The target was phosphoglycerate mutase (2,3-diphosphoglycerate-dependent) from the Terrabacteria group.

Target sequence: MAVEIVYETHATTTDNEAGVSTGWLPGRLSAQGRREARELGERRRGQDLAVVFTSDLRRSVETVRLAFPDGRPPIRQDARLRECDYGELNGGPSSLVAARRAGHLEVPFPGGQSYRQVLDATGSFLREVAREWEGRRVLVIAHTANLWALECLLAGACLPDLLAAPFVWQAGWSYTLPTGWGGRAGEPAPPEPRPG

Starting nanobody, numbered sequentially along the chain: EVQLVESGGGLVQPGGSLTLSCAASGSTSGIYFMAWYRQAPGKKRELVAGIISDGSKAYMDSVKGRFTISRDNAKNSVYLQMNSLRAEDTAVYYCAAFGPDDPTFNYWGQGTLVTVSS

Backbone model:
Amino acid sequence: MAVEIVYETHATTTDNEAGVSTGWLPGRLSAQGRREARELGERRRGQDLAVVFTSDLRRSVETVRLAFPDGRPPIRQDARLRECDYGELNGGPSSLVAARRAGHLEVPFPGGQSYRQVLDATGSFLREVAREWEGRRVLVIAHTANLWALECLLAGACLPDLLAAPFVWQAGWSYTLPTGWGGRAGEPAPPEPRPG
Amino acid sequence: EVQLVESGGGLVQPGGSLTLSCAASGSTSGIYFMAWYRQAPGKKRELVAGIISDGSKAYMDSVKGRFTISRDNAKNSVYLQMNSLRAEDTAVYYCAAFGPDDPTFNYWGQGTLVTVSS
């Protein structure tokens, strides 16, 4: 049976408000971010969630803790859900990271990662979820780069186009992860033959 | 091409102060972000403080309140005032300059050693 995935991005950080790209640095939620995290929990309460997955970066963990303060559903951290490591540009201006992003599809940020590597890590996570959580609904709270990975792997989006476009926030995304999903980096599972 | 020349490093006691200077020369019109990085032995180079052309500044958490970055756009220079120095601030400090659009516009100085020791 398929896995139903609900995706949310972590709540607003003080770095977000300051125009700083945190990358693999910890980060902290702002006052607005703490409110957003609680609203996320209210939005997702009662949706029959079996588990909440999050990255191990502080801003993502803090979001999940505020959203689900009683630890129900169970929370699992996974390093494969980290944002792109901007390497030398971690903590640098968001305008610079954004301007450089398209150049790091295949080539890592110096001392960091490429977006292909983020896509591969997210795909590895999804293969495990497909095996272990059949028929269940799961929540994933992580980062923009992982959203782009899900869009590519499960919704057929083109990674270069996503990297070039501005991020448009919304109150969650939904995906169906097919039974036996093996996934290829950069492309969704082949669809069954269908006309147009 | 951009050349970056750092100065001001040296040996200082804990609690002391130093001012680092970095002067950029060459094709400097493309410089958008100037910053100080540091690298201690066995560690990754990390951003300490940076300043963009509009004057906006960023600092790593451990130096906030102790270090101040400033920029003189007319001289293409950046300065790092380091106060209340601690042993963990010991590192080679590098000046760096980045342009916004060109991924190859990444220039680094040769570094200046700061040693904080009794």
């Amino acid at each position: 049976m398929a896995v139903e995935i609900v995706y949310e991005t972590h709540a607003t950080t003080t770095d977000n408000e300051a125009g700083v790209s945190t990358g693999w640095l910890p980060g902290r939620l702002s006052a607005q971010g703490r409110r957003e995290a609680r609203e996320l929990g209210e939005r997702r309460r009662g949706q029959d969630l079996a588990v909440v997955f999050t990255s191990d970066l502080r801003r993502s963990v803090e979001t999940v803790r505020l959203a689900f303060p009683d630890g129900r559903p169970p929370i699992r951290q996974d390093a494969r859900l980290r944002e792109c490591d901007y390497g030398e540009l971690n903590g640098g201006p968001s305008s610079l990271v954004a301007a450089r992003r398209a150049g790091h599809l295949e080539v890592p940020f110096p001392g960091g990662q490429s977006y292909r590597q983020v896509l591969d890590a997210t795909g590895s996570f999804l293969r495990e979820v497909a095996r272990e959580w059949e028929g269940r609904r799961v929540l994933v709270i992580a980062h923009t780069a992982n959203l782009w990975a899900l869009e590519c792997l499960l919704a057929g989006a083109c990674l270069p186009d996503l990297l070039a476009a501005p991020f448009v926030w919304q109150a969650g995304w939904s995906y169906t992860l097919p039974t036996g999903w093996g996934g290829r980096a950069g492309e969704p599972a082949p669809p069954e033959p269908r006309p147009g | 091409e951009v050349q970056l020349v750092e100065s001001g490093g040296g040996l200082v006691q804990p609690g002391g102060s130093l001012t680092l200077s970095c002067a950029a020369s060459g094709s400097t019109s493309g410089i958008y972000f100037m910053a100080w990085y540091r690298q201690a032995p066995g560690k990754k180079r990390e951003l300490v403080a940076g300043i963009i052309s509009d004057g906006s500044k960023a600092y790593m958490d451990s130096v906030k309140g102790r270090f101040t970055i400033s920029r003189d756009n007319a001289k293409n220079s950046v300065y790092l005032q380091m106060n209340s120095l601690r042993a963990e601030d010991t590192a080679v400090y590098y000046c760096a300059a980045f342009g916004p659009d060109d991924p190859t516009f990444n220039y680094w100085g040769q570094g200046t050693l700061v040693t904080v020791s009794s």

All structures and outcomes were computed, so each verdict described a predicted interface, with no experiment behind it.

The first mutant put arginine in place of Tyr32, a CDR1 residue that hydrogen-bonded to the target's Ser95. The modelled interface deteriorated sharply, and the starting design remained the incumbent. The nanobody could no longer be placed with confidence, perhaps because a flexible, charged chain was a poor substitute for a ring presenting a hydroxyl.

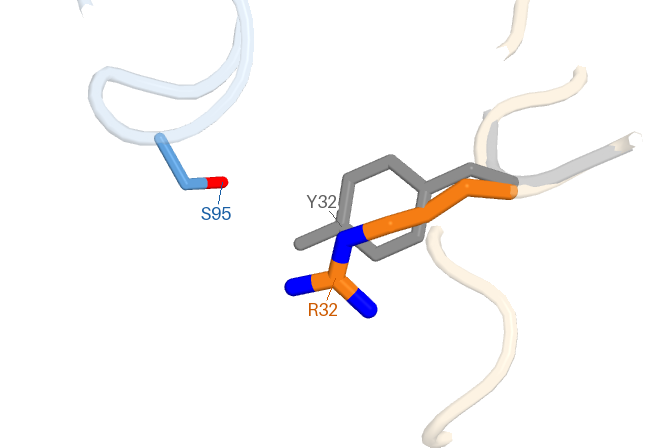
Arginine (orange) in place of Tyr32 (gray), overlaid on the earlier pose, with the target's Ser95 in blue. Each close-up shows one of several predicted models, with close polar atoms joined by dashes; only those that persist from model to model count as bonds in the text.

In CDR3, threonine was tried in place of Phe98, whose ring lay against the target's Leu89 and Leu96. A large deterioration of the modelled interface followed, with no reliable binding arrangement. Threonine was probably too short and too polar to cover those leucines.

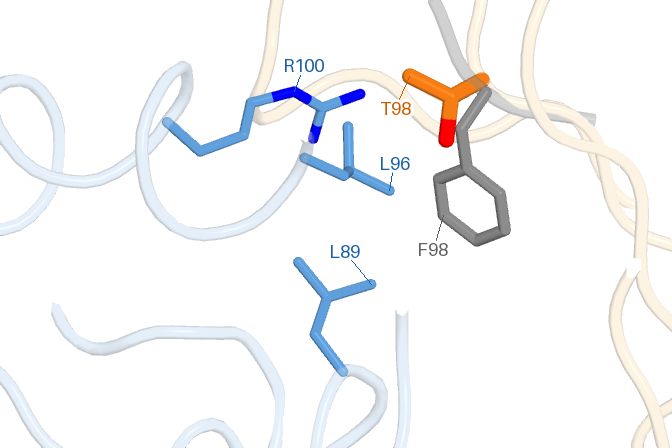
Threonine in place of Phe98, superposed on the earlier pose near target Leu89, Leu96 and Arg100.

Another mutant offered the same leucines a longer side chain, glutamine in place of Phe98. The modelled interface again deteriorated badly, and the pose was uncertain. Extra reach apparently did not help when it brought a polar amide to a hydrophobic surface.

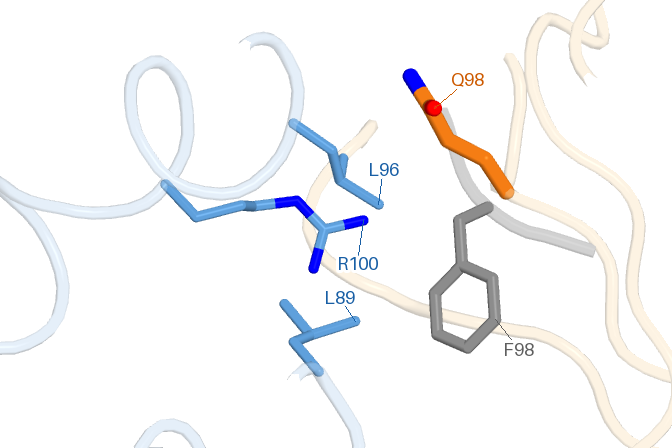
Glutamine in place of Phe98, overlaid on the earlier pose with target Leu89, Leu96 and Arg100.

Aspartate went in place of Gly99, a CDR3 residue whose backbone hydrogen-bonded to the target's Arg100. This made the modelled interface deteriorate severely. There was no trustworthy geometry to inspect, but a nearby arginine was evidently not enough to make an acid welcome. The carboxylate may have been shielded from water without reaching a partner.

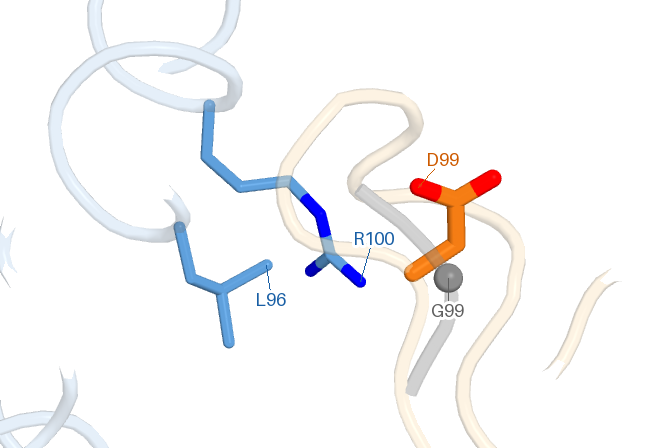
Aspartate in place of Gly99, set on the earlier pose beside target Leu96 and Arg100.

Phenylalanine in place of Gly99 put a large ring on that same hydrogen-bonding stretch of backbone. The modelled interface held about level, and the incumbent stayed. The new residue kept the backbone bond to target Arg100, although the binder's Phe105 lost its own. Since a ring could be accommodated, aspartate's difficulty was more likely charge than size.

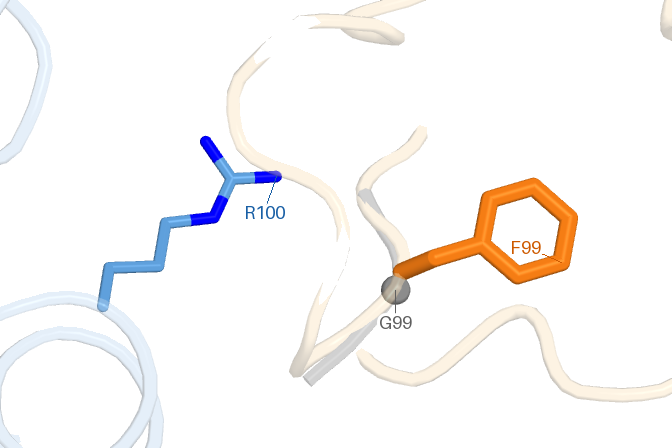
Phenylalanine in place of Gly99, with the target's Arg100.

Further along CDR3 came tyrosine in place of Asp102, which only grazed the target's Arg100. The modelled interface deteriorated greatly, leaving no dependable pose. So slight a contact did not explain the loss, though the aspartate might have shaped the loop or attracted the arginine from a distance.

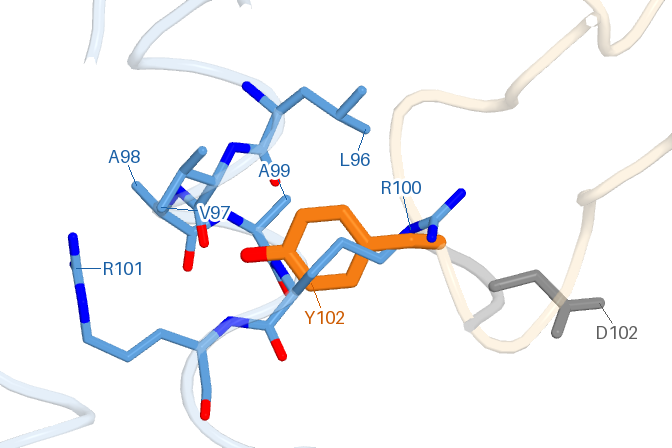
Tyrosine in place of Asp102, overlaid on the earlier pose alongside target Leu96 through Arg101.

Arginine in place of Phe98 exchanged the ring on target Leu89 and Leu96 for a long, basic side chain. The result was a steep deterioration of the modelled interface. No convincing complex emerged, plausibly because a positive charge suited neither the leucines nor the target's neighbouring Arg100.

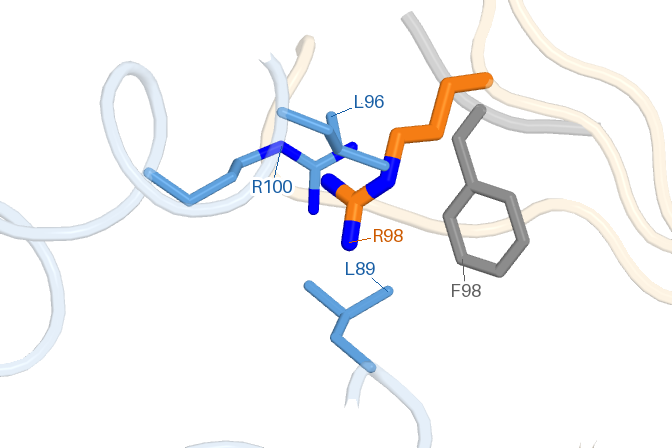
Arginine in place of Phe98, superposed on the earlier pose with target Leu89, Leu96 and Arg100.

Back in CDR1, glutamate was put in place of Phe33, which rested on the target's Pro93 and Leu96. The modelled interface deteriorated heavily, and the nanobody's position became uncertain. The replacement presumably gave up nonpolar packing for a charge that neither of those side chains could satisfy.

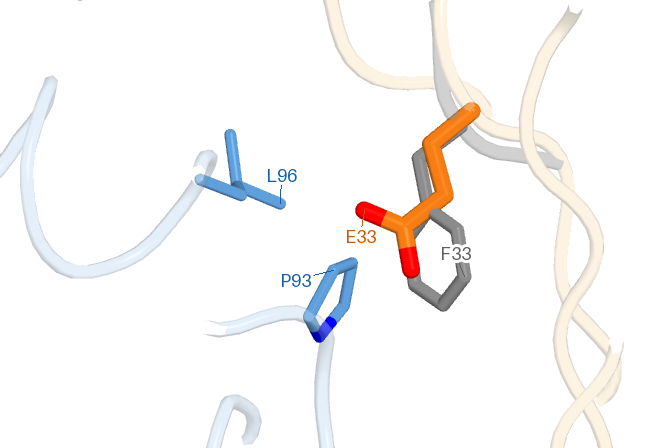
Glutamate in place of Phe33, set on the earlier pose near target Pro93 and Leu96.

The next mutant had aspartate in place of Asn106, a CDR3 residue hydrogen-bonded to the target's Arg100. The modelled interface improved greatly, and this mutant became the incumbent. Asp106 formed a salt bridge with Arg100, while the backbone bond from the binder's Phe105 to that arginine disappeared. Aspartate and asparagine are nearly the same shape, so the gain probably came from adding a complementary charge where the side chain already met the arginine.

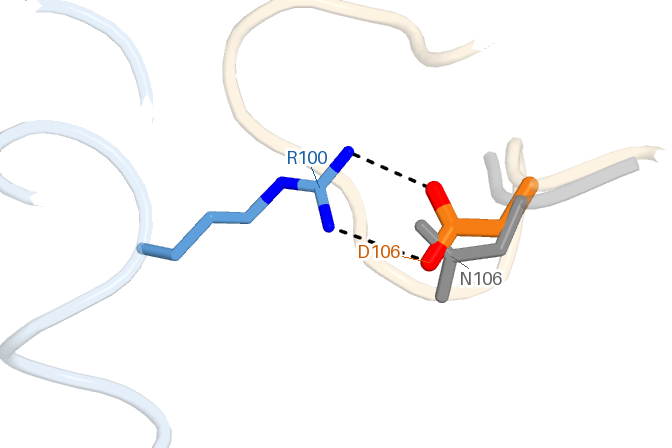
Aspartate in place of Asn106, with the target's Arg100.

With Asp106 carried forward, alanine was tried in place of Pro100, a CDR3 residue that just brushed the target's Leu96, Ala99 and Arg100. The quality of the modelled interface hardly changed, so proline stayed. Alanine made the same marginal contacts, and the binder's Phe105 regained its backbone bond to target Arg100. The loop did not seem to depend on proline's rigidity.

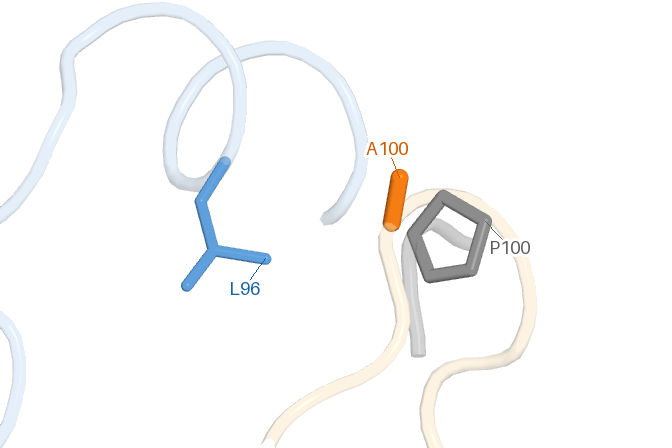
Alanine in place of Pro100, beside the target's Leu96.

Leucine in place of Pro100 presented a larger side chain to the same lightly touched helical residues. The modelled interface improved, and Leu100 joined Asp106 in the incumbent. The leucine packed against target Leu96 and Ala99, and the binder's Tyr32 now leaned on Ser95 as well as hydrogen-bonding to it. Leucine likely reached hydrophobic surface that proline and alanine were too small to cover.

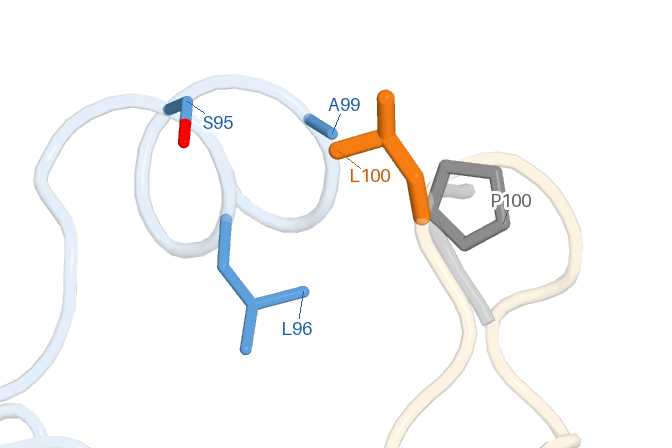
Leucine in place of Pro100, with target Ser95, Leu96 and Ala99.

Serine then went in place of Leu100, the residue lying against target Leu96 and Ala99. Relative to the new incumbent, the modelled interface deteriorated sharply. Serine scarcely reached the helix, and the binder's Tyr32 lost its packing against Ser95. The lost hydrophobic contact was the likely cause, perhaps compounded by a hydroxyl facing nonpolar neighbours, since the similarly small alanine had matched proline.

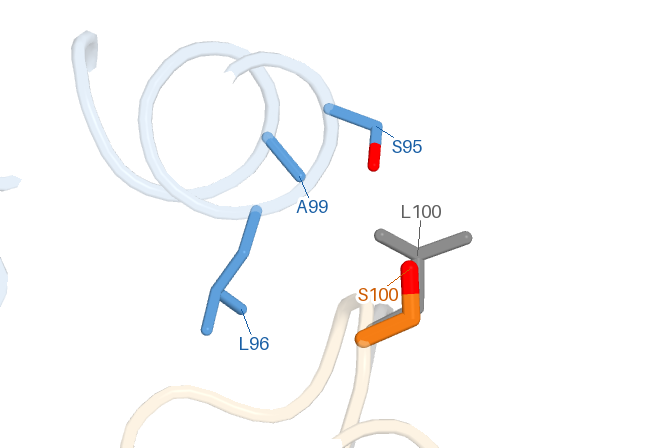
Serine in place of Leu100, with target Ser95, Leu96 and Ala99.

Tyrosine in place of Phe33 added a hydroxyl to the ring covering target Pro93 and Leu96. The modelled interface was about as good as before, and the incumbent was retained. Tyr33 kept both contacts, though the framework's Tyr37 stopped packing against target Glu88. The ring appeared to do the work, with no net benefit from the hydroxyl.

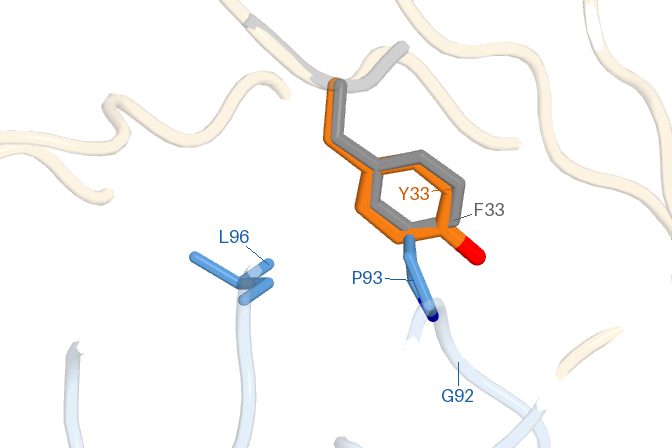
Tyrosine in place of Phe33, near target Gly92, Pro93 and Leu96.

Tryptophan in place of Phe33 set a broader ring over the same proline and leucine. The modelled interface neither improved nor deteriorated appreciably, so phenylalanine remained. Trp33 kept those contacts and also reached target Gly92, and the binder's Asp101 settled against target Ala99. However, the binder's Tyr32 and Phe98 lost their packing on Ser95 and Leu96, respectively, so gains and losses may have cancelled.

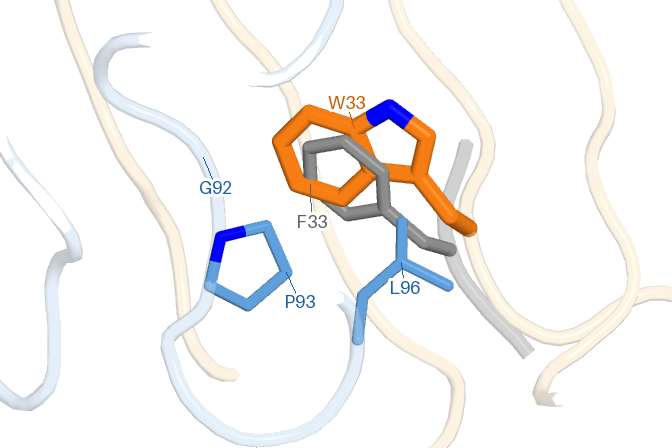
Tryptophan in place of Phe33, near target Gly92, Pro93 and Leu96.

Leucine was tried in place of Tyr32, which both hydrogen-bonded to and rested against the target's Ser95. The modelled interface deteriorated by a wide margin. Leu32 touched target Leu96 instead, the binder's Phe98 lost its contact with that leucine, and the binder's Ala58 met target Gly92 and Pro93. This suggested a shifted fit whose new contacts could not make up for those lost.

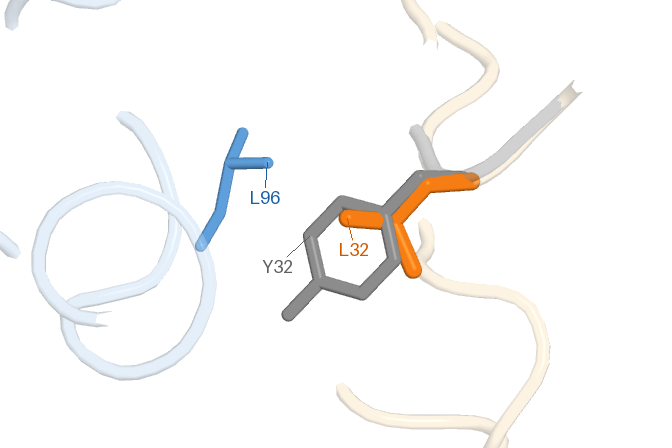
Leucine in place of Tyr32 beside target Leu96, with the old binder overlaid on the new pose.

Lysine went in place of Phe98, which in the incumbent lay against the target's Leu96. The modelled interface deteriorated severely, and no pose could be assigned with confidence. As with threonine, glutamine and arginine, the likely problem was a polar or charged group where a hydrophobic ring had been.

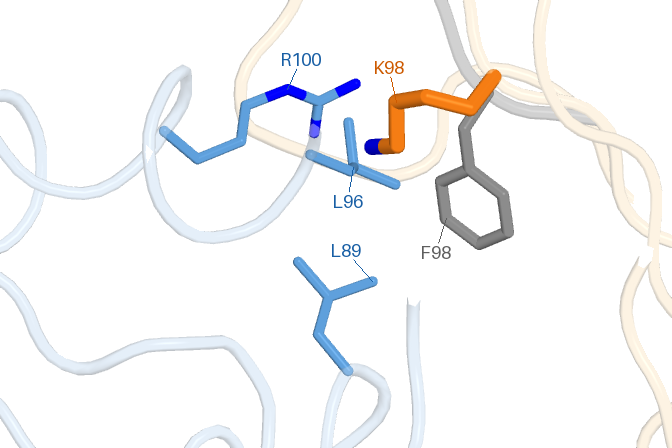
Lysine in place of Phe98, superposed on the earlier pose with target Leu89, Leu96 and Arg100.

The best design overall carried aspartate in place of Asn106 and leucine in place of Pro100. Its modelled interface was confidently predicted and greatly improved over the start.

Final sequence: EVQLVESGGGLVQPGGSLTLSCAASGSTSGIYFMAWYRQAPGKKRELVAGIISDGSKAYMDSVKGRFTISRDNAKNSVYLQMNSLRAEDTAVYYCAAFGLDDPTFDYWGQGTLVTVSS

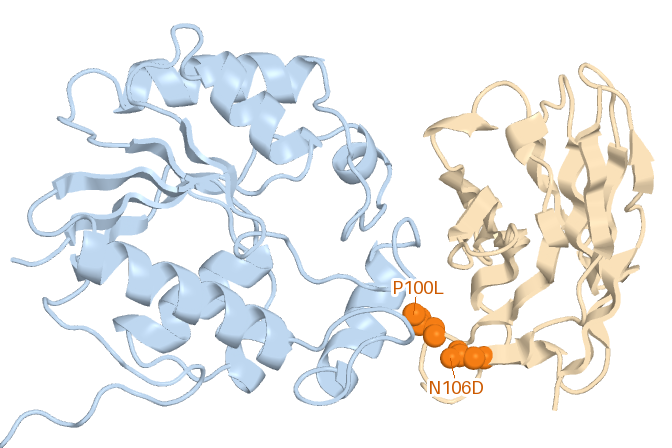
The whole final complex, with the target pale blue, the binder pale orange, and the Leu100 and Asp106 side chains as orange spheres.

Taken together, the predictions favored a binder that covered the target's Pro93, Leu96 and Ala99 with nonpolar side chains and met Arg100 with a well-placed acid. On the binder, that meant phenylalanine at 98, leucine at 100, aspartate at 106, and an aromatic at 33, where phenylalanine, tyrosine and tryptophan served about equally. They also favored keeping Tyr32 against target Ser95 and, for less clear reasons, Asp102. Position 99 bonded to Arg100 through its backbone and accepted either glycine or phenylalanine.

Around this core, the binder's Tyr37, Arg45 and Trp108 engaged target Glu88, with Arg45 forming a salt bridge, while its Leu47 and Ile52 rested on target Gly91 and Pro93. None of these was varied, so their preferences remained untested. The predictions disfavored polar or charged residues at binder position 98, serine at 100, arginine or leucine at 32, tyrosine at 102, and acids at 33 or 99. Added negative charge helped only at 106, where the side chain already reached the target's arginine.